Mutating a nanobody against a PHP domain-containing protein

The target is a PHP domain-containing protein from Chloroflexota.

Target sequence: MLIDLHCHTKVHSACSALTPEALVRAARARGLDGVCITEHDALWQLADIELLAAAMDFVVLRGIEVTTEVGHVLVYGVSLHDPAMATLDELHRIVRAEGGLMYLAHPSRRYGTLPPADLAAVFDSVEVQNGTEGMLQNDNAALLARGLALPGIGGSDSHGVREVGVCATEFEDDVRDEASFLRAMRAGRYAARRL

Starting nanobody, numbered sequentially along the chain: QVQLVESGGGLVQPGGSLRLSCAASGFTLSDYLMSWVRQAPGEGFEWVSSIVLYVAFHDGDSAKGRFTTSRDDAKNTLYLQMSNLQPEDTGVYYCATEDPKGRPREYDSWGQGTQVTVSS

Backbone model:
């Protein structure tokens, strides 16, 4: 299954021009099997995700792109966004308490504060194919994940229709809903793709 | 033209320290995965460490908390700080680039190497 794990909509991401419906249509037209909406510092209510998925007859999932002092962190498997997540230490504590996952987004971007040297102590993996990054940046992210012996994810980081699905994650396991998504993510049987 | 020039090797006693340098020209070092690789006399090449982005990796056996890999972007230079050196660390030390499309530990460009000799 091909799922775009990093998408923004205008519902909670001011920088995005995508309506949720336009996101799903673009993903379907590109041959994706699903999308994961990861708004800036906001989490969609699960009921709203389920309504959108049912209305569009498509796999729609949720996460957060959290802004921290070390950069953006993709978060999956938490029940709400908490403003305390803006610091990496508090984010790590909250995510671990809920049994969630946190991935370092587009690790080739520079930030004022560097991530911890032992990434595997904090992050469950990294985004190795980001649709807004160049080939060199994505190749370096993939080499980082390989050096850590971690799988990597792919996402478009889409803010407009043309960007949707240019990068995605291919899962071996079946993904239908949040529960099966989190199981598939924890199983690690996936690979990042540029499409 | 891409060039990598290693320096800072020499003769040291067991327990001693060295800092190796690798000056890069013709490309921006921080845009690539950079590695330190060594070759003992009569042996094959052994991976020592790599650095990509802001993260360094070390071979668990050779590192054992003795080696630190760093980069100075302003000088376009890679460093290997070695401490508590032992005779088994003797060899020629190279810096190299790794092809991101190639097999792991397949190196594209190499320096000429710098000799490290650890003996009493």
């Amino acid at each position: 299954m091909l799922i775009d794990l990093h998408c923004h909509t205008k519902v909670h991401s001011a920088c995005s021009a995508l309506t949720p419906e336009a996101l799903v249509r673009a993903a379907r037209a590109r041959g994706l099997d699903g999308v994961c909406i990861t708004e800036h510092d906001a989490l969609w209510q699960l009921a709203d995700i389920e309504l959108l998925a049912a209305a569009m007859d498509f796999v729609v999932l949720r996460g957060i792109e959290v802004t921290t002092e070390v950069g953006h962190v993709l978060v999956y498997g938490v029940s709400l966004h908490d403003p305390a997540m803006a610091t990496l230490d508090e984010l790590h504590r909250i995510v671990r308490a809920e049994g969630g996952l946190m991935y370092l987004a587009h690790p080739s971007r520079r930030y004022g504060t560097l991530p911890p040297a032992d990434l595997a102590a904090v992050f469950d993996s990294v985004e190795v194919q980001n649709g807004t990054e160049g080939m060199l940046q994505n190749d370096n992210a993939a080499l980082l994940a390989r050096g850590l012996a971690l799988p990597g994810i792919g996402g478009s980081d889409s803010h407009g229709v043309r960007e949707v699905g240019v990068c995605a994650t291919e899962f071996e396991d079946d993904v239908r809903d949040e529960a099966s998504f989190l199981r598939a993510m924890r199983a690690g049987r996936y690979a990042a793709r540029r499409l | 033209q891409v060039q990598l020039v290693e320096s800072g090797g020499g003769l040291v006693q067991p327990g001693g320290s060295l800092r190796l340098s690798c000056a890069a020209s013709g490309f921006t070092l921080s845009d690539y995965l950079m590695s330190w690789v060594r070759q003992a006399p009569g042996e094959g090449f052994e991976w020592v460490s790599s650095i990509v982005l802001y993260v360094a990796f070390h071979d668990g056996d050779s590192a054992k908390g003795r080696f630190t890999t760093s980069r100075d972007d302003a000088k376009n230079t890679l460093y290997l700080q070695m401490s508590n050196l032992q005779p088994e660390d003797t060899g020629v030390y190279y810096c190299a680039t790794e092809d991101p499309k190639g097999r792991p530990r397949e190196y594209d460009s190499w320096g000429q190497g710098t000799q490290v000799t650890v003996s009493s």

All structures and binding outcomes described here come from computation, and none has been measured.

The first step mutates leucine 33 to alanine in the binder's CDR1, and the result is a predicted gain. Leu33 rests against target Leu143, whereas Ala33 only grazes that residue and Asn140. Next door, binder Tyr32 gains contact with target Leu136, so a smaller side chain may let the loop settle differently, although CDR2 loses some contact. This variant becomes the parent, the design on which further mutations are made.

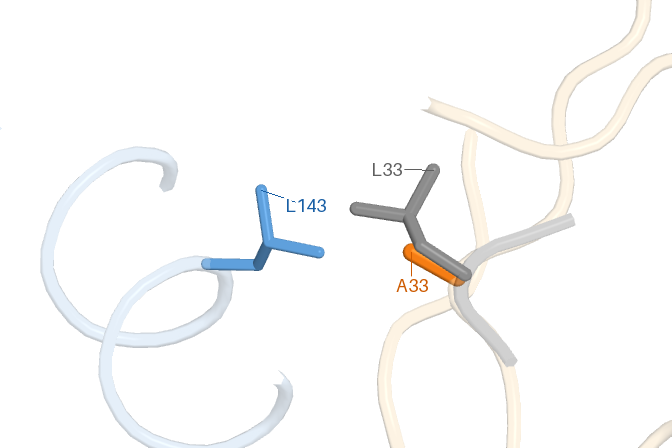
Leucine 33 to alanine beside target Leu143, with the old side chain gray, the new one orange and target residues blue. In every panel, a dashed line is a polar contact in that particular model; some don't hold up in repeat predictions, and the text doesn't count them.

Changing glycine 102 to leucine in CDR3 is predicted to be neutral. The glycine backbone forms a hydrogen bond with target Arg146, while the leucine merely brushes that residue, which suggests the bond is dispensable. The parent stays.

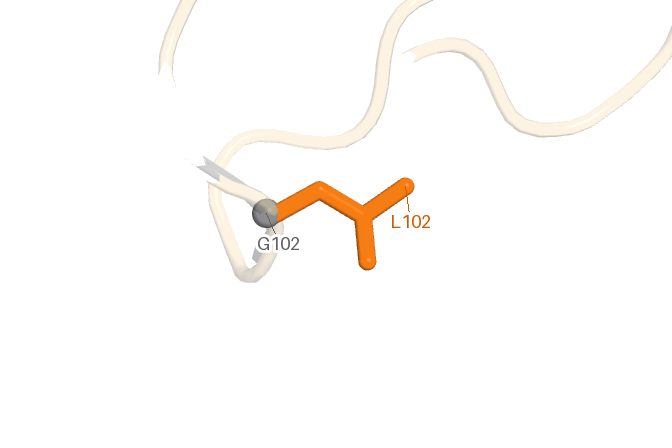
Glycine 102 to leucine, with no target residue near enough to draw.

Serine 30 to glutamate, in CDR1, leaves predicted binding about the same. Ser30 has no steady partner, and Glu30 forms a salt bridge with target Arg110. The cost of stripping water from both charges may cancel their attraction. The mutation is not kept.

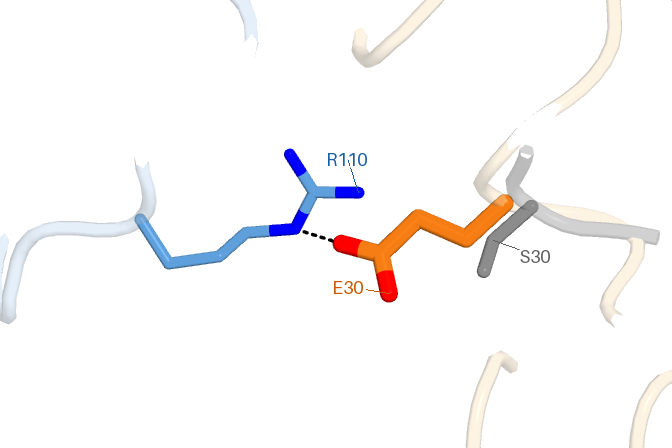
Serine 30 to glutamate beside target Arg110.

With phenylalanine 57 to valine in CDR2, the nanobody is expected to be a far weaker binder. The ring lies across Leu144, Gly147 and Leu148 on a target helix, and the variant cannot be placed reliably. Valine is also hydrophobic, but probably too short to cover this patch.

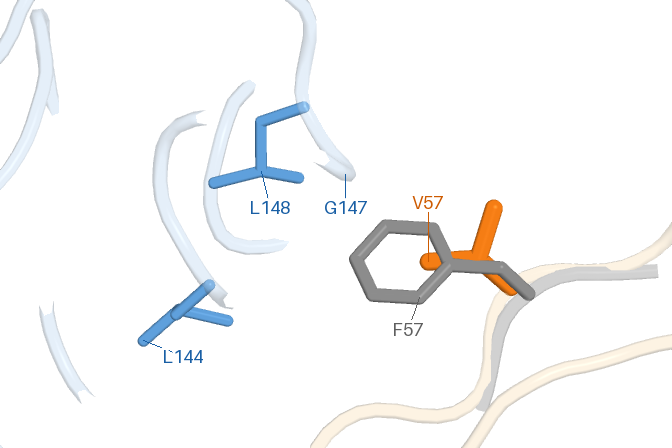
Phenylalanine 57 to valine near target Leu144, Gly147 and Leu148.

The next step, valine 55 to glycine, brings a large predicted loss. Val55 contacts target Leu144, and without it no dependable binding mode emerges. Glycine removes a nonpolar side chain and frees the backbone, either of which could unsettle CDR2.

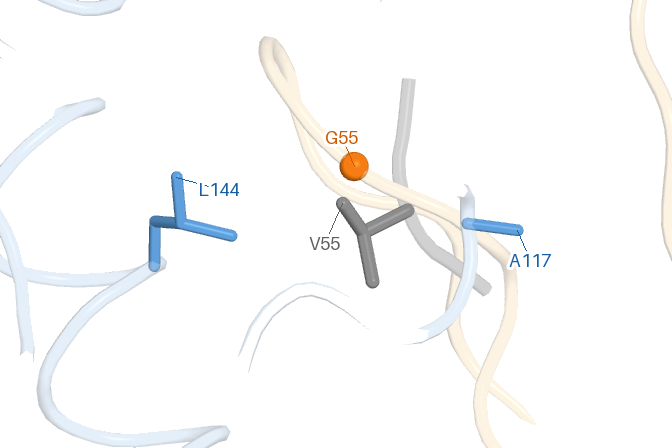
Valine 55 to glycine, overlaid on the parent's pose, with target Ala117 and Leu144.

Mutating valine 52 to asparagine is predicted to destabilize the complex severely. Val52 sits against target Leu143 and Leu144, while the variant's position is uncertain. A polar amide likely fares poorly beside leucine side chains, which offer it no hydrogen bonds.

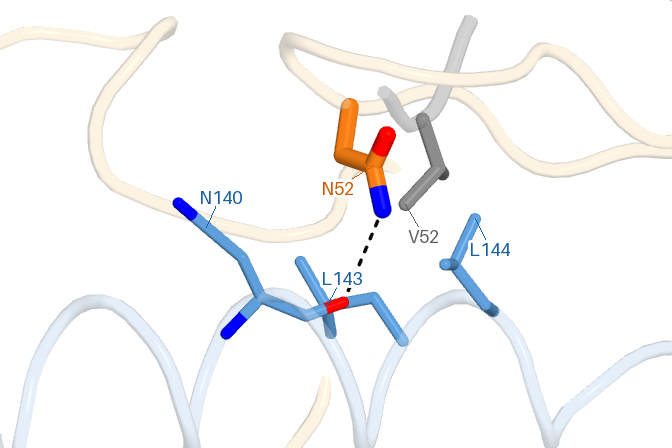
Valine 52 to asparagine near target Asn140, Leu143 and Leu144.

Together, leucine 53 to threonine, tyrosine 54 to glutamine and glycine 102 to glutamate are far inferior by the score. In the parent, Leu53 meets target Pro107, Ser108 and Asn140, Tyr54 meets target Leu114 and Pro115, and Gly102 bonds to target Arg146. The variant has no convincing placement. Lost hydrophobic surface in CDR2 is a plausible cause, but this step cannot separate the mutations.

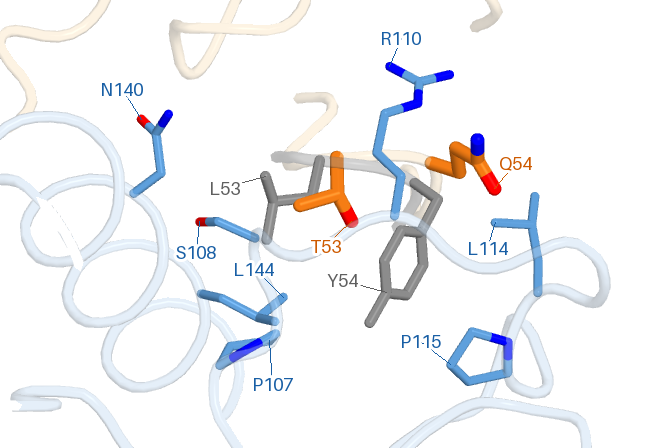
Leucine 53 to threonine and tyrosine 54 to glutamine near target Pro107, Ser108, Leu114, Pro115 and Asn140.

Pairing tyrosine 54 to tryptophan with aspartate 99 to glutamine is predicted to be beneficial. The ring at position 54 shifts from target Leu114 and Pro115 to Pro107 and Leu119, and binder Leu53 regains contact with target Leu144. Asp99 skims target Arg146, while Gln99 has no steady partner. The larger ring may suit this nonpolar surface, though either mutation could be responsible. Both pass into the new parent.

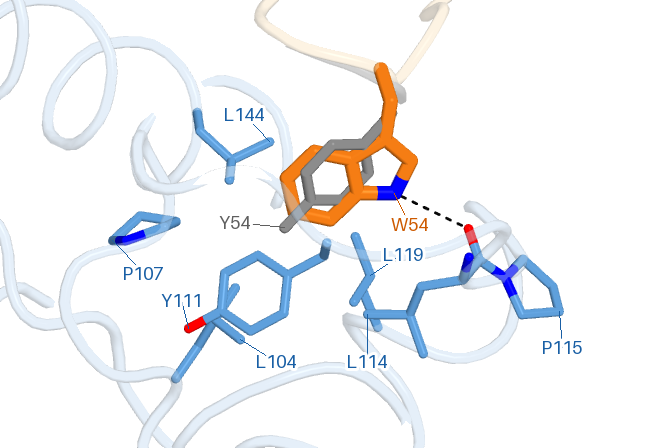
Tyrosine 54 to tryptophan among target Leu104, Pro107, Leu114, Pro115 and Leu119.

Aspartate 31 to tyrosine with alanine 33 to histidine is predicted to be strongly deleterious. Asp31 touches target Leu136 and bonds through its backbone to target Asn140, which Ala33 also approaches. No trustworthy complex is modelled for the variant, perhaps because two rings crowd CDR1 away from the helix.

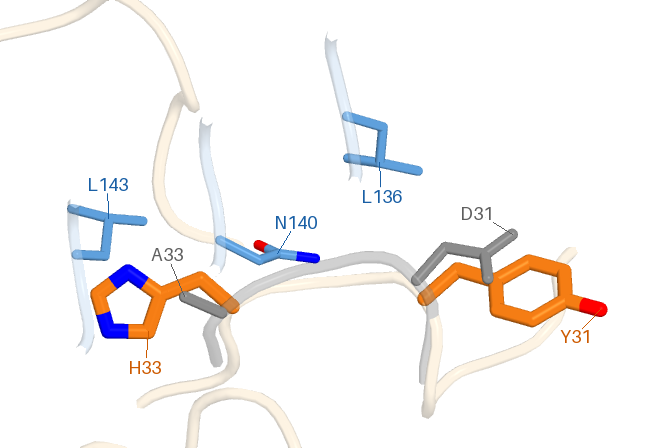
Aspartate 31 to tyrosine and alanine 33 to histidine near target Leu136, Asn140 and Leu143.

Combining phenylalanine 57 to methionine with lysine 101 to tyrosine makes no appreciable difference by the score. Of the ring's target partners, Met57 keeps only Gly147, and Tyr101, like the lysine, lightly touches target Met135 and Asp139. New contacts may compensate, including binder Trp54 with target Leu104 and binder Val55 with target Ala117. Position 57 apparently need not be aromatic in this setting, but the parent is retained.

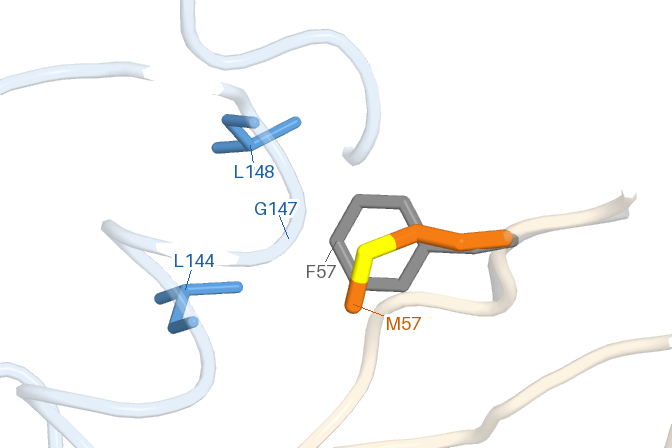
Phenylalanine 57 to methionine near target Leu144, Gly147 and Leu148.

A step combining leucine 29 to valine, alanine 33 to leucine and tryptophan 54 to tyrosine gives a large predicted loss. It undoes Ala33, near target Asn140 and Leu143, and Trp54, against target Pro107 and Leu119, and leaves the binding mode unresolved. Leu29 has no steady target contact but may support CDR1 from within. Since the starting nanobody accommodates both Leu33 and Tyr54, the reversions may not be the whole explanation.

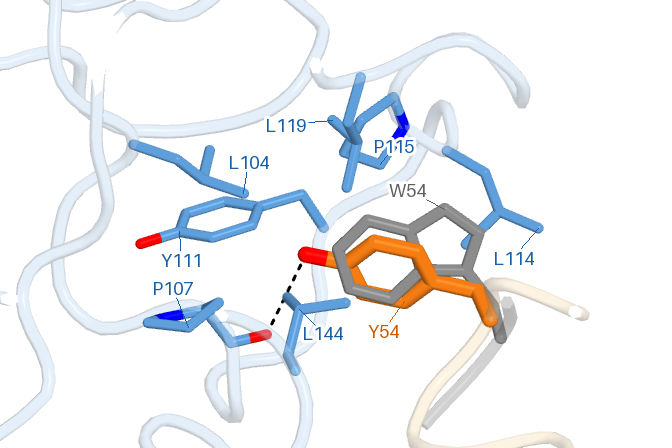
Tryptophan 54 to tyrosine among target Leu104, Pro107, Leu114, Pro115 and Leu119.

The variant carrying aspartate 31 to proline and lysine 101 to aspartate is expected to be a weaker binder. Pro31 keeps the backbone bond to target Asn140 but loses target Leu136. Asp101 lies at the edge of target Asp139, and binder Pro100 loses contact with target Asp139 and Leu143. Repulsion between the aspartates may displace CDR3, though the proline could also contribute.

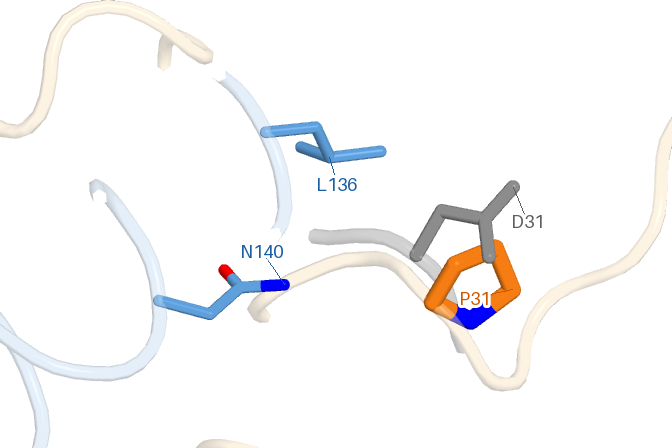
Aspartate 31 to proline near target Leu136 and Asn140.

Valine 55 to methionine plus arginine 103 to aspartate is predicted to destabilize the complex greatly. In this parent, Val55 nestles against target Pro116 and Leu144, and Arg103 has only glancing contact with target Arg146. The variant finds no reliable fit. Methionine may be too long for the space, or the charge reversal may disturb CDR3.

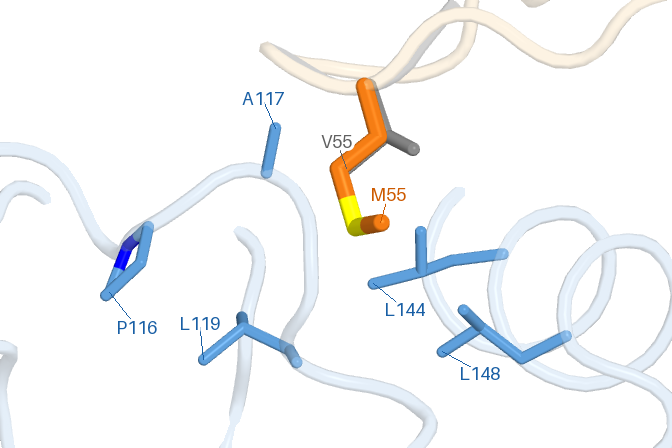
Valine 55 to methionine among target Pro116, Ala117, Leu119, Leu144 and Leu148.

Mutating phenylalanine 57 to proline and arginine 103 to tyrosine yields a design that is much inferior by the score. The ring covering target Leu144, Gly147 and Leu148 is gone, as is the arginine near target Arg146, and the new contacts cannot be established. Proline's short reach is a likely factor, echoing valine at this position, but it is not tested alone.

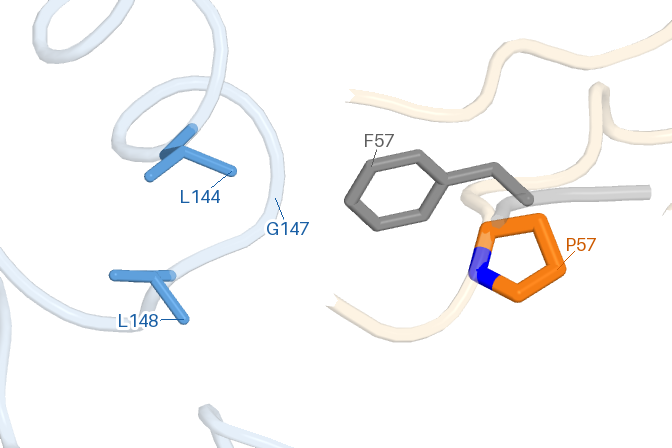
Phenylalanine 57 to proline near target Leu144, Gly147 and Leu148.

On its own, glycine 102 to glutamate is predicted to stabilize the complex. Gly102 by now only grazes target Arg146, and Glu102 has no steady partner, so local contacts do not explain the result. Elsewhere, binder Trp54 and Val55 gain target Leu104 and Ala117 respectively, while binder Phe57 loses target Leu148. Glu102 joins the parent, showing that a mutation from an unfavorable combination can deserve its own test.

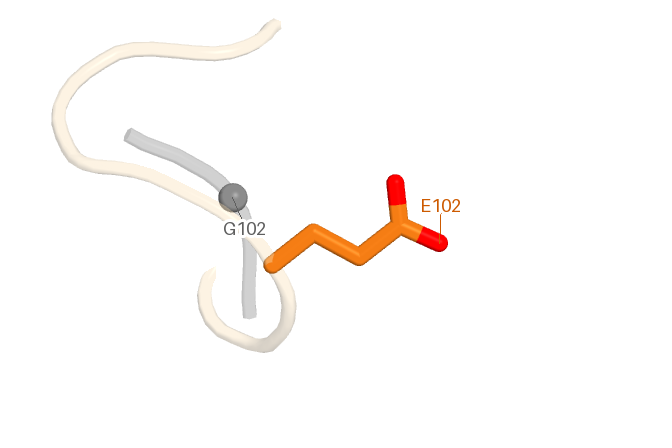
Glycine 102 to glutamate, with no target residue near enough to draw.

With aspartate 31 to alanine, alanine 33 to glycine and glutamate 98 to aspartate, the nanobody is expected to be a stronger binder. Ala31 preserves the backbone hydrogen bond to target Asn140, and Gly33 adds another where alanine made only faint contact. Asp98 keeps the salt bridge to target Arg146 and also meets target Leu143. Shorter side chains may allow a closer approach to the helix, though none can be credited separately. All are kept.

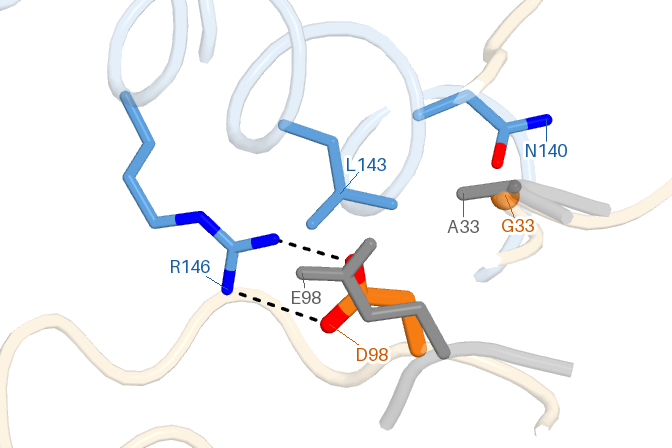
Glutamate 98 to aspartate and alanine 33 to glycine near target Asn140, Leu143 and Arg146.

This last variant is the best overall, with a confidently modelled interface and a large predicted gain over the start. It carries Ala31, Gly33, Trp54, Asp98, Gln99 and Glu102.

Final sequence: QVQLVESGGGLVQPGGSLRLSCAASGFTLSAYGMSWVRQAPGEGFEWVSSIVLWVAFHDGDSAKGRFTTSRDDAKNTLYLQMSNLQPEDTGVYYCATDQPKERPREYDSWGQGTQVTVSS

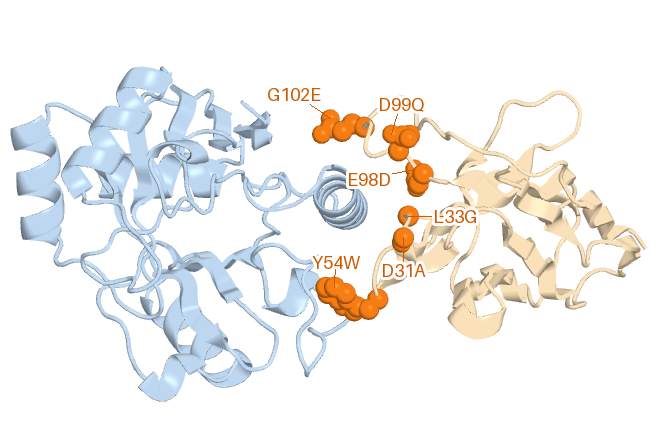
The final complex, with the target pale blue, the binder pale orange and side chains that differ from the start as orange spheres.

Against this target, the predictions favor a hydrophobic CDR2. Binder Val52, Leu53, Val55 and Phe57 gather around target Leu144, with compact side chains at 52 and 55 and a longer one at 57. Binder Trp54 spreads over target Leu104, Pro107, Leu114, Ala117 and Leu119, and forms a hydrogen bond with the backbone of target Pro115. In CDR1, the predictions favor small residues at 31 and 33 whose backbones reach target Asn140. In CDR3, they favor an acid at 98 facing target Arg146, Pro100 against the helix, and glutamate at 102.

The changes to avoid are those that shrink binder positions 55 or 57 or make 52 polar. On the less certain evidence of combined mutations, the predictions also disfavor small or polar replacements at 53 and 54, methionine at 55, bulky residues at 31 and 33, and a negative charge at 101 beside target Asp139.